Side-chain replacements in a nanobody designed against Immunity protein 51

The target is Immunity protein 51 from Actinomycetes, possibly a single domain of it: MPFLVVERDQFVARFPASPADDLEQLEDQDFYVTLTGGPTYYATVMTLGAIDAALRRWAVTGEAAGGRYFFTTDLVITPRPGLTAMIDAIEGLVREGEIGGACQVIPDPT

The starting nanobody, numbered sequentially like the target, is: QVQLQESGGGLVQAGGSLRLSCAASGRTSDIRLMGWFRQAPGKEREFVAAVGRIRDKAYYADSVKGRFTISRDNAKNTVFLQMNSLKPEDTAVYYCAGQAEIYNLFDPNYYAYWGKGTQVTVSS

Nothing here was assayed, and all structures and effects on binding are predictions from a model.

Trial 1 makes the binder replacements Y103G and L105F in CDR3, and the pair is predicted to be beneficial. G103 gives up the tyrosine's packing against target I106 but keeps the backbone hydrogen bond to target Y32, which needs no side chain. The larger F105 still rests on target P16 and also reaches D30. Neither replacement can be credited alone, and both enter the incumbent, the best design so far.

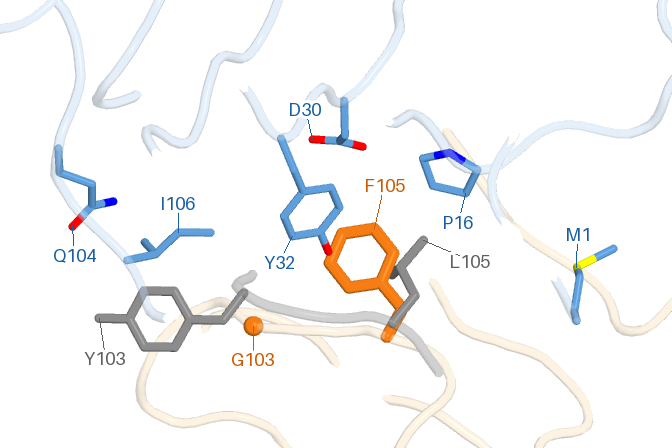
Y103G and L105F near target P16, D30, Y32 and I106, with old side chains gray, new ones orange and target residues blue. Only one of the repeated predictions is pictured each time, with dashes for its possible hydrogen bonds; the text follows the consensus of the predictions, so the two can differ.

Trial 2 tests F106L in CDR3, and the predicted effect is positive. The phenylalanine touches target M1, F3 and P16, whereas leucine keeps only F3. Elsewhere, binder Y59 packs against target M1, and hydrogen bonds form from binder R32 to target Y42 and from binder D62 to target S18. A smaller hydrophobic side chain may let the rest of the interface settle. L106 is retained.

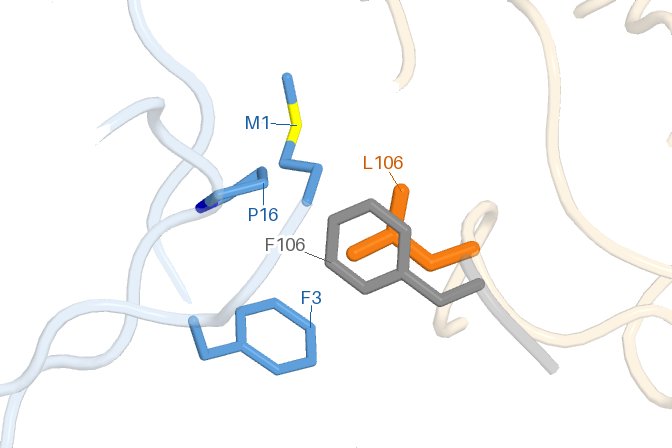
F106L beside target M1, F3 and P16.

Trial 3 combines D56K in CDR2 with L106M and is predicted to be deleterious. Reversing the charge at binder position 56 exchanges a salt bridge with target R57 for one with target E63, while M106 adds target M1 to its contact with F3. Hydrogen bonds from binder R32 and R55 to target Y42, and from binder Y59 to target Q29, disappear. The new contacts apparently do not compensate, and the incumbent stands.

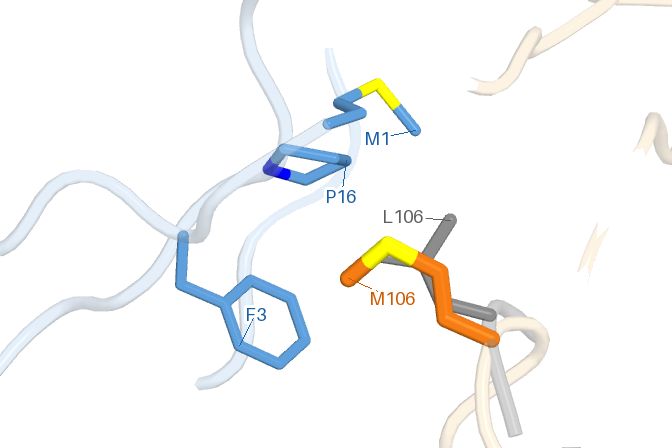
L106M beside target M1, F3 and P16.

Trial 4 introduces I54Y in CDR2 and I102T and F105L in CDR3, with a positive predicted effect. Binder I54 packs against target W58, but Y54 only grazes W58 and F70. T102 meets the same target residues as isoleucine, namely Y42, Q104 and I106. The restored L105 keeps target P16, leaves D30 and forms a backbone hydrogen bond to target Y32. These contacts offer no clear explanation for the gain. All three replacements are carried forward.

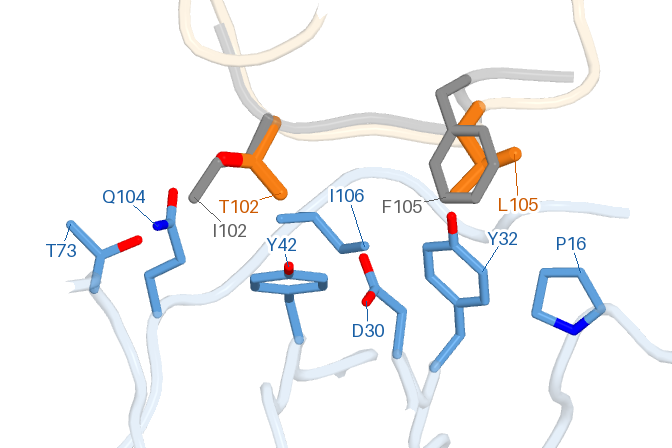
I102T and F105L among target P16, D30, Y32, Y42, Q104 and I106.

Trial 5 pairs R32Y in CDR1 with R55K in CDR2, and the predicted effect is strongly negative. The nanobody adopts a different pose. Its new tyrosine packs against target Y42 and I106 and bonds to the V105 backbone, in place of the arginine's hydrogen bond to Y42. Binder R55 forms salt bridges with target D28 and D30 in the incumbent, whereas K55 lies at target W58 and E63. This trial cannot apportion the loss, and the pair is discarded.

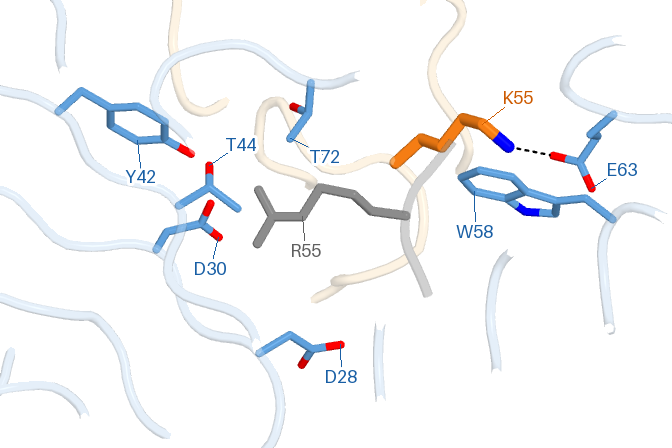
R55K with target D28, D30, Y42, T44, W58 and E63.

In trial 6, R32M alone is predicted to be strongly deleterious. Methionine is long and flexible like arginine but lacks its charge and hydrogen-bond donors, and it merely packs against target Y42. The pose shifts, binder K57 loses its hydrogen bond to target Q29, and binder T102 leaves target Q104. The incumbent keeps R32.

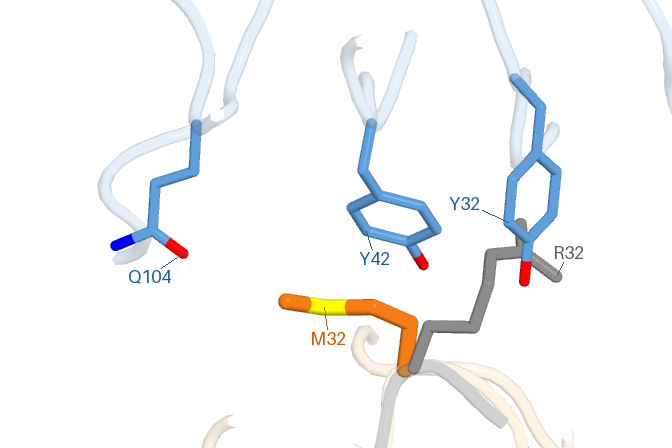
R32M near target Y32, Y42 and Q104, with the old binder superposed on the new pose.

Trial 7 takes R32Y by itself, and the predicted effect is strongly negative. The ring lies against target Y42 and I106, the arginine's hydrogen bond is gone, and the nanobody docks differently. This replacement could therefore suffice to explain trial 5. With both methionine and tyrosine rejected, binder R32 seems to help set the pose in a way that uncharged packing does not.

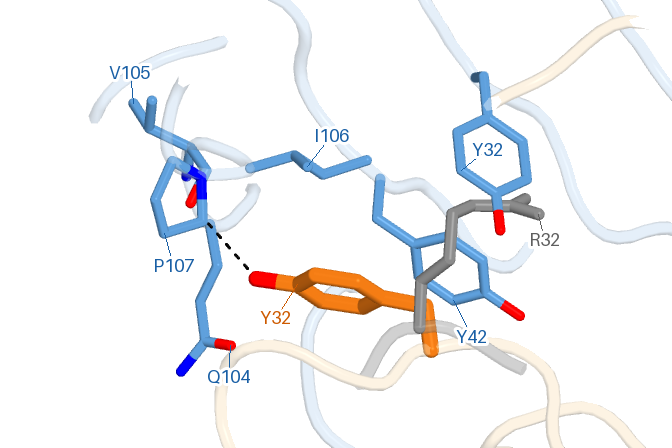
R32Y near target Y42, V105 and I106, with the old binder superposed on the new pose.

Trial 8 applies R55P, T102D and G103S, a set predicted to be strongly deleterious. Binder P55 packs against target D28, T44 and M46 but cannot reproduce the arginine's salt bridges. In a new pose, binder D102 leaves target Y42, Q104 and I106 and pairs with target R14, while S103 bonds to the backbone of target F3 instead of Y32. CDR2 and CDR3 are disturbed together, so no single cause emerges. None of the three is kept.

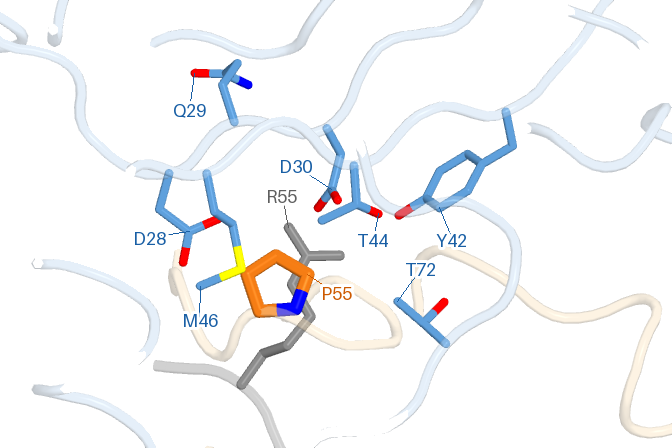
R55P among target D28, D30, Y42, T44 and M46.

Trial 9 makes K57S in CDR2, with a strongly negative predicted effect. The lysine packs along target D28 and hydrogen-bonds to its backbone and to target Q29. Serine offers only a hydrogen bond to D28, and nearby binder R55 moves from target Y42 and T44 toward D28. The length and positive charge of lysine probably suit this acidic stretch, and K57 stays.

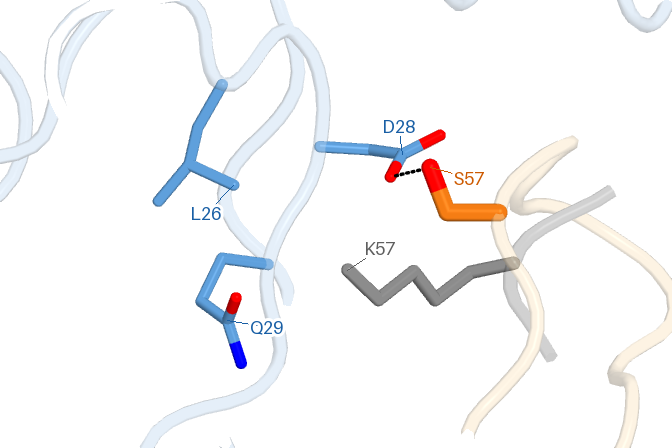
K57S beside target L26, D28 and Q29.

In trial 10, Y59D in CDR2 together with G103V and L105D is predicted to be strongly deleterious. The variant cannot be placed reliably on the target, so its contacts are unknown. In the incumbent, binder Y59 packs against target M1, P16 and D30 and hydrogen-bonds to Q29 and D30, while binder L105 also rests on P16. Aspartates would plausibly lose that packing and repel D30, and valine may strain the backbone at binder position 103. The variant is set aside.

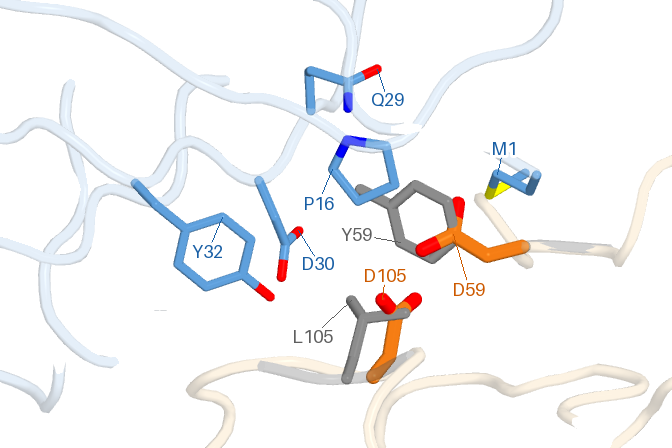
Y59D and L105D superposed on the earlier pose, near target M1, P16, Q29, D30 and Y32.

Trial 11 joins Y54P with Y110K in CDR3, and the predicted effect is negative. Binder P54 engages target W58 more closely than tyrosine does, through packing and a backbone hydrogen bond, but K110 scarcely reaches target P107, against which Y110 packs. Binder R55, K57 and N74 lose their hydrogen bonds to target Y42, Q29 and E63, respectively. The rigid proline may reshape CDR2, although its effect is not isolated. Both tyrosines remain.

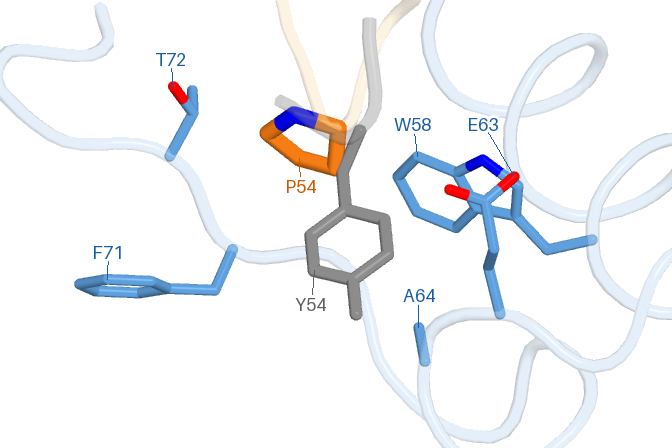
Y54P near target W58, E63, F71 and T72.

Trial 12 tests G103P with Y110F, which is predicted to be strongly deleterious. Proline has no backbone NH and restricts the loop, and the hydrogen bond from binder position 103 to target Y32 gives way to a marginal contact. F110 differs from tyrosine only by the hydroxyl, yet leaves target P107 and finds no stable partner. Binder T102 also loses target Q104 and I106, suggesting a wider disturbance of CDR3. The incumbent is unchanged.

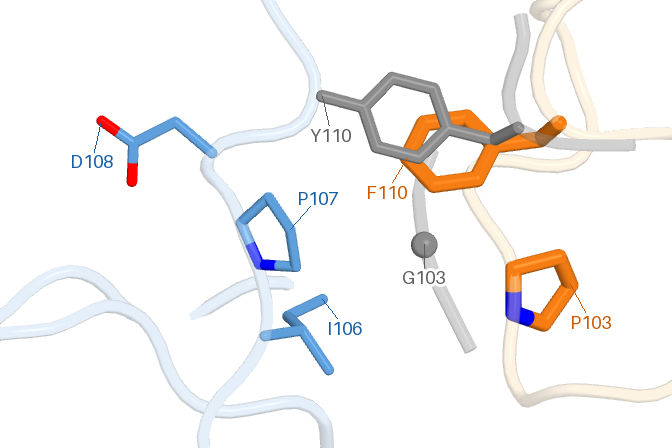
G103P and Y110F with target I106, P107 and D108.

For trial 13, D56W with Y110V, the predicted effect is strongly negative. The bulky, neutral tryptophan gives up the salt bridge to target R57 and only brushes D28, A54 and R57. The short valine no longer holds target P107. The pose shifts, and binder R32 and R55 both lose their hydrogen bonds to target Y42. Either replacement could be responsible, and neither is adopted.

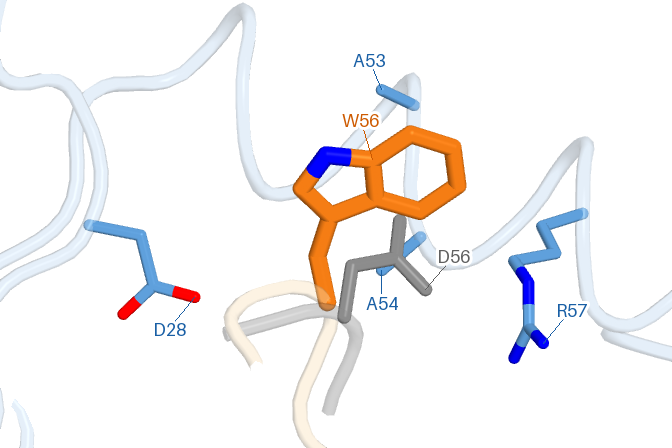
D56W near target D28, A53, A54 and R57.

Trial 14 combines R55K with T102I and is predicted to be beneficial. Binder position 55 leaves the salt bridges with target D28 and D30 for one with D74, packing against Y42 and T44 and hydrogen-bonding to T44 and T73. Lysine's compact charged tip seems to fit this polar site. Binder Y54 now packs against target F71 and bonds through its backbone to T72, while I102 touches only target Y42. Binder R32 loses its hydrogen bond to target Y42, so that bond alone is unlikely to explain the need for arginine. Both replacements are kept, with their separate contributions unresolved.

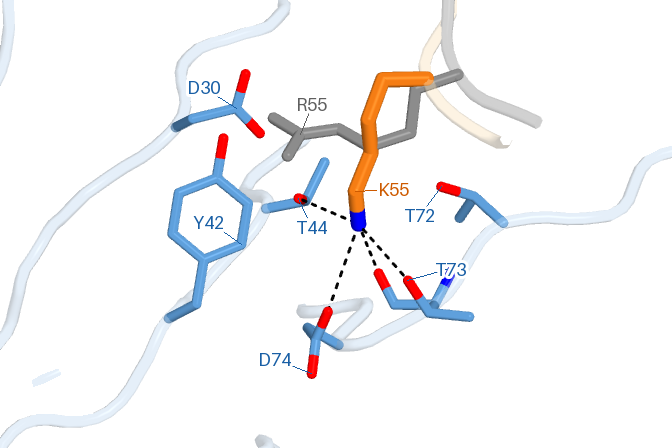
R55K among target D30, Y42, T44, T73 and D74, with the old binder superposed on the new pose.

Trial 15 makes Y110E, and the predicted effect is negative. In the current incumbent, binder Y110 packs against target P109 and hydrogen-bonds to the D108 backbone. Glutamate makes no lasting contact, perhaps because it has no ring to lay against proline and brings negative charge near D108. Binder L105 also loses its backbone bond to target Y32. Y110 is retained.

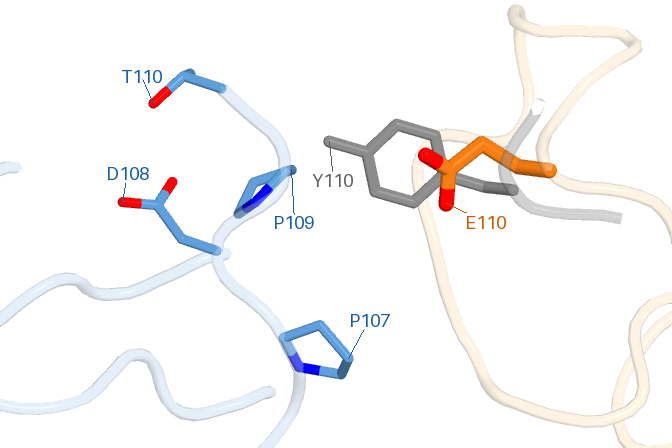
Y110E beside target P107, D108, P109 and T110.

Trial 16 brings together K55S, L106F and Y110D, a combination predicted to be strongly deleterious. Binder S55 is short and uncharged, and abandons the lysine's network with target T44, T73 and D74, only skimming D28. Binder Y54 loses target F71, and D110 makes no persistent contact. F106 adds target P16 to M1 and F3, but its extra contact was already unhelpful in trial 2. The incumbent stands.

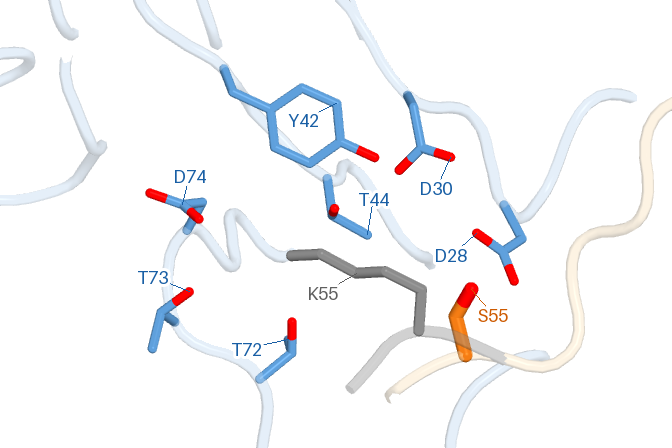
K55S with target D28, Y42, T44, T73 and D74.

The best design is that of trial 14, which carries I54Y, R55K, Y103G and F106L. It has a confidently modelled interface and is predicted to be far better than the start.

Its sequence is: QVQLQESGGGLVQAGGSLRLSCAASGRTSDIRLMGWFRQAPGKEREFVAAVGRYKDKAYYADSVKGRFTISRDNAKNTVFLQMNSLKPEDTAVYYCAGQAEIGNLLDPNYYAYWGKGTQVTVSS

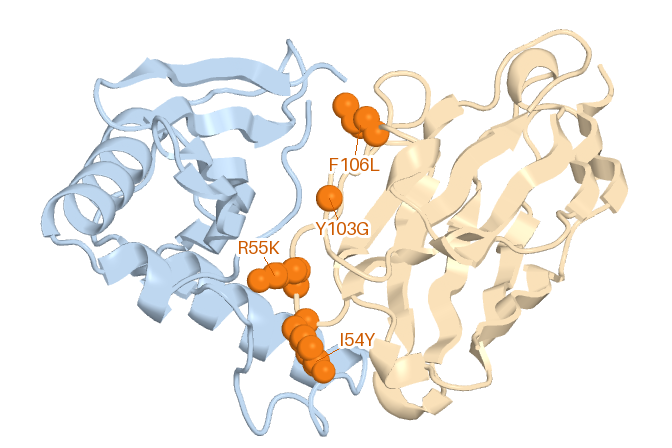
The final complex, with the target pale blue, the binder pale orange and side chains that differ from the start as orange spheres.

Against this target, the predictions favor a CDR2 that matches the local charges. Binder K55 reaches target T44, T73 and D74, binder K57 lies along target D28 and Q29, and binder D56 pairs with target R57. Aromatic side chains flank them, with binder Y54 against target F71 and binder Y59 spanning target M1, P16, Q29 and D30. In CDR3, the predictions favor glycine at 103 and leucine at 105, both bonding through the backbone to target Y32, leucine over phenylalanine at 106 against target M1 and F3, and tyrosine at 110 against the target's proline-rich tail. Binder position 102 accommodates isoleucine or threonine beside target Y42. Arginine is preferred at binder position 32, although the final contacts do not show why.

The predictions disfavor methionine or tyrosine at binder position 32, serine at 57 and glutamate at 110, each tested alone. Evidence from combined replacements also argues, less firmly, against proline at 54, 55 or 103, serine at 55, loss of the acid at 56, aspartate at 59, 102 or 105, and the other substitutes tried for Y110.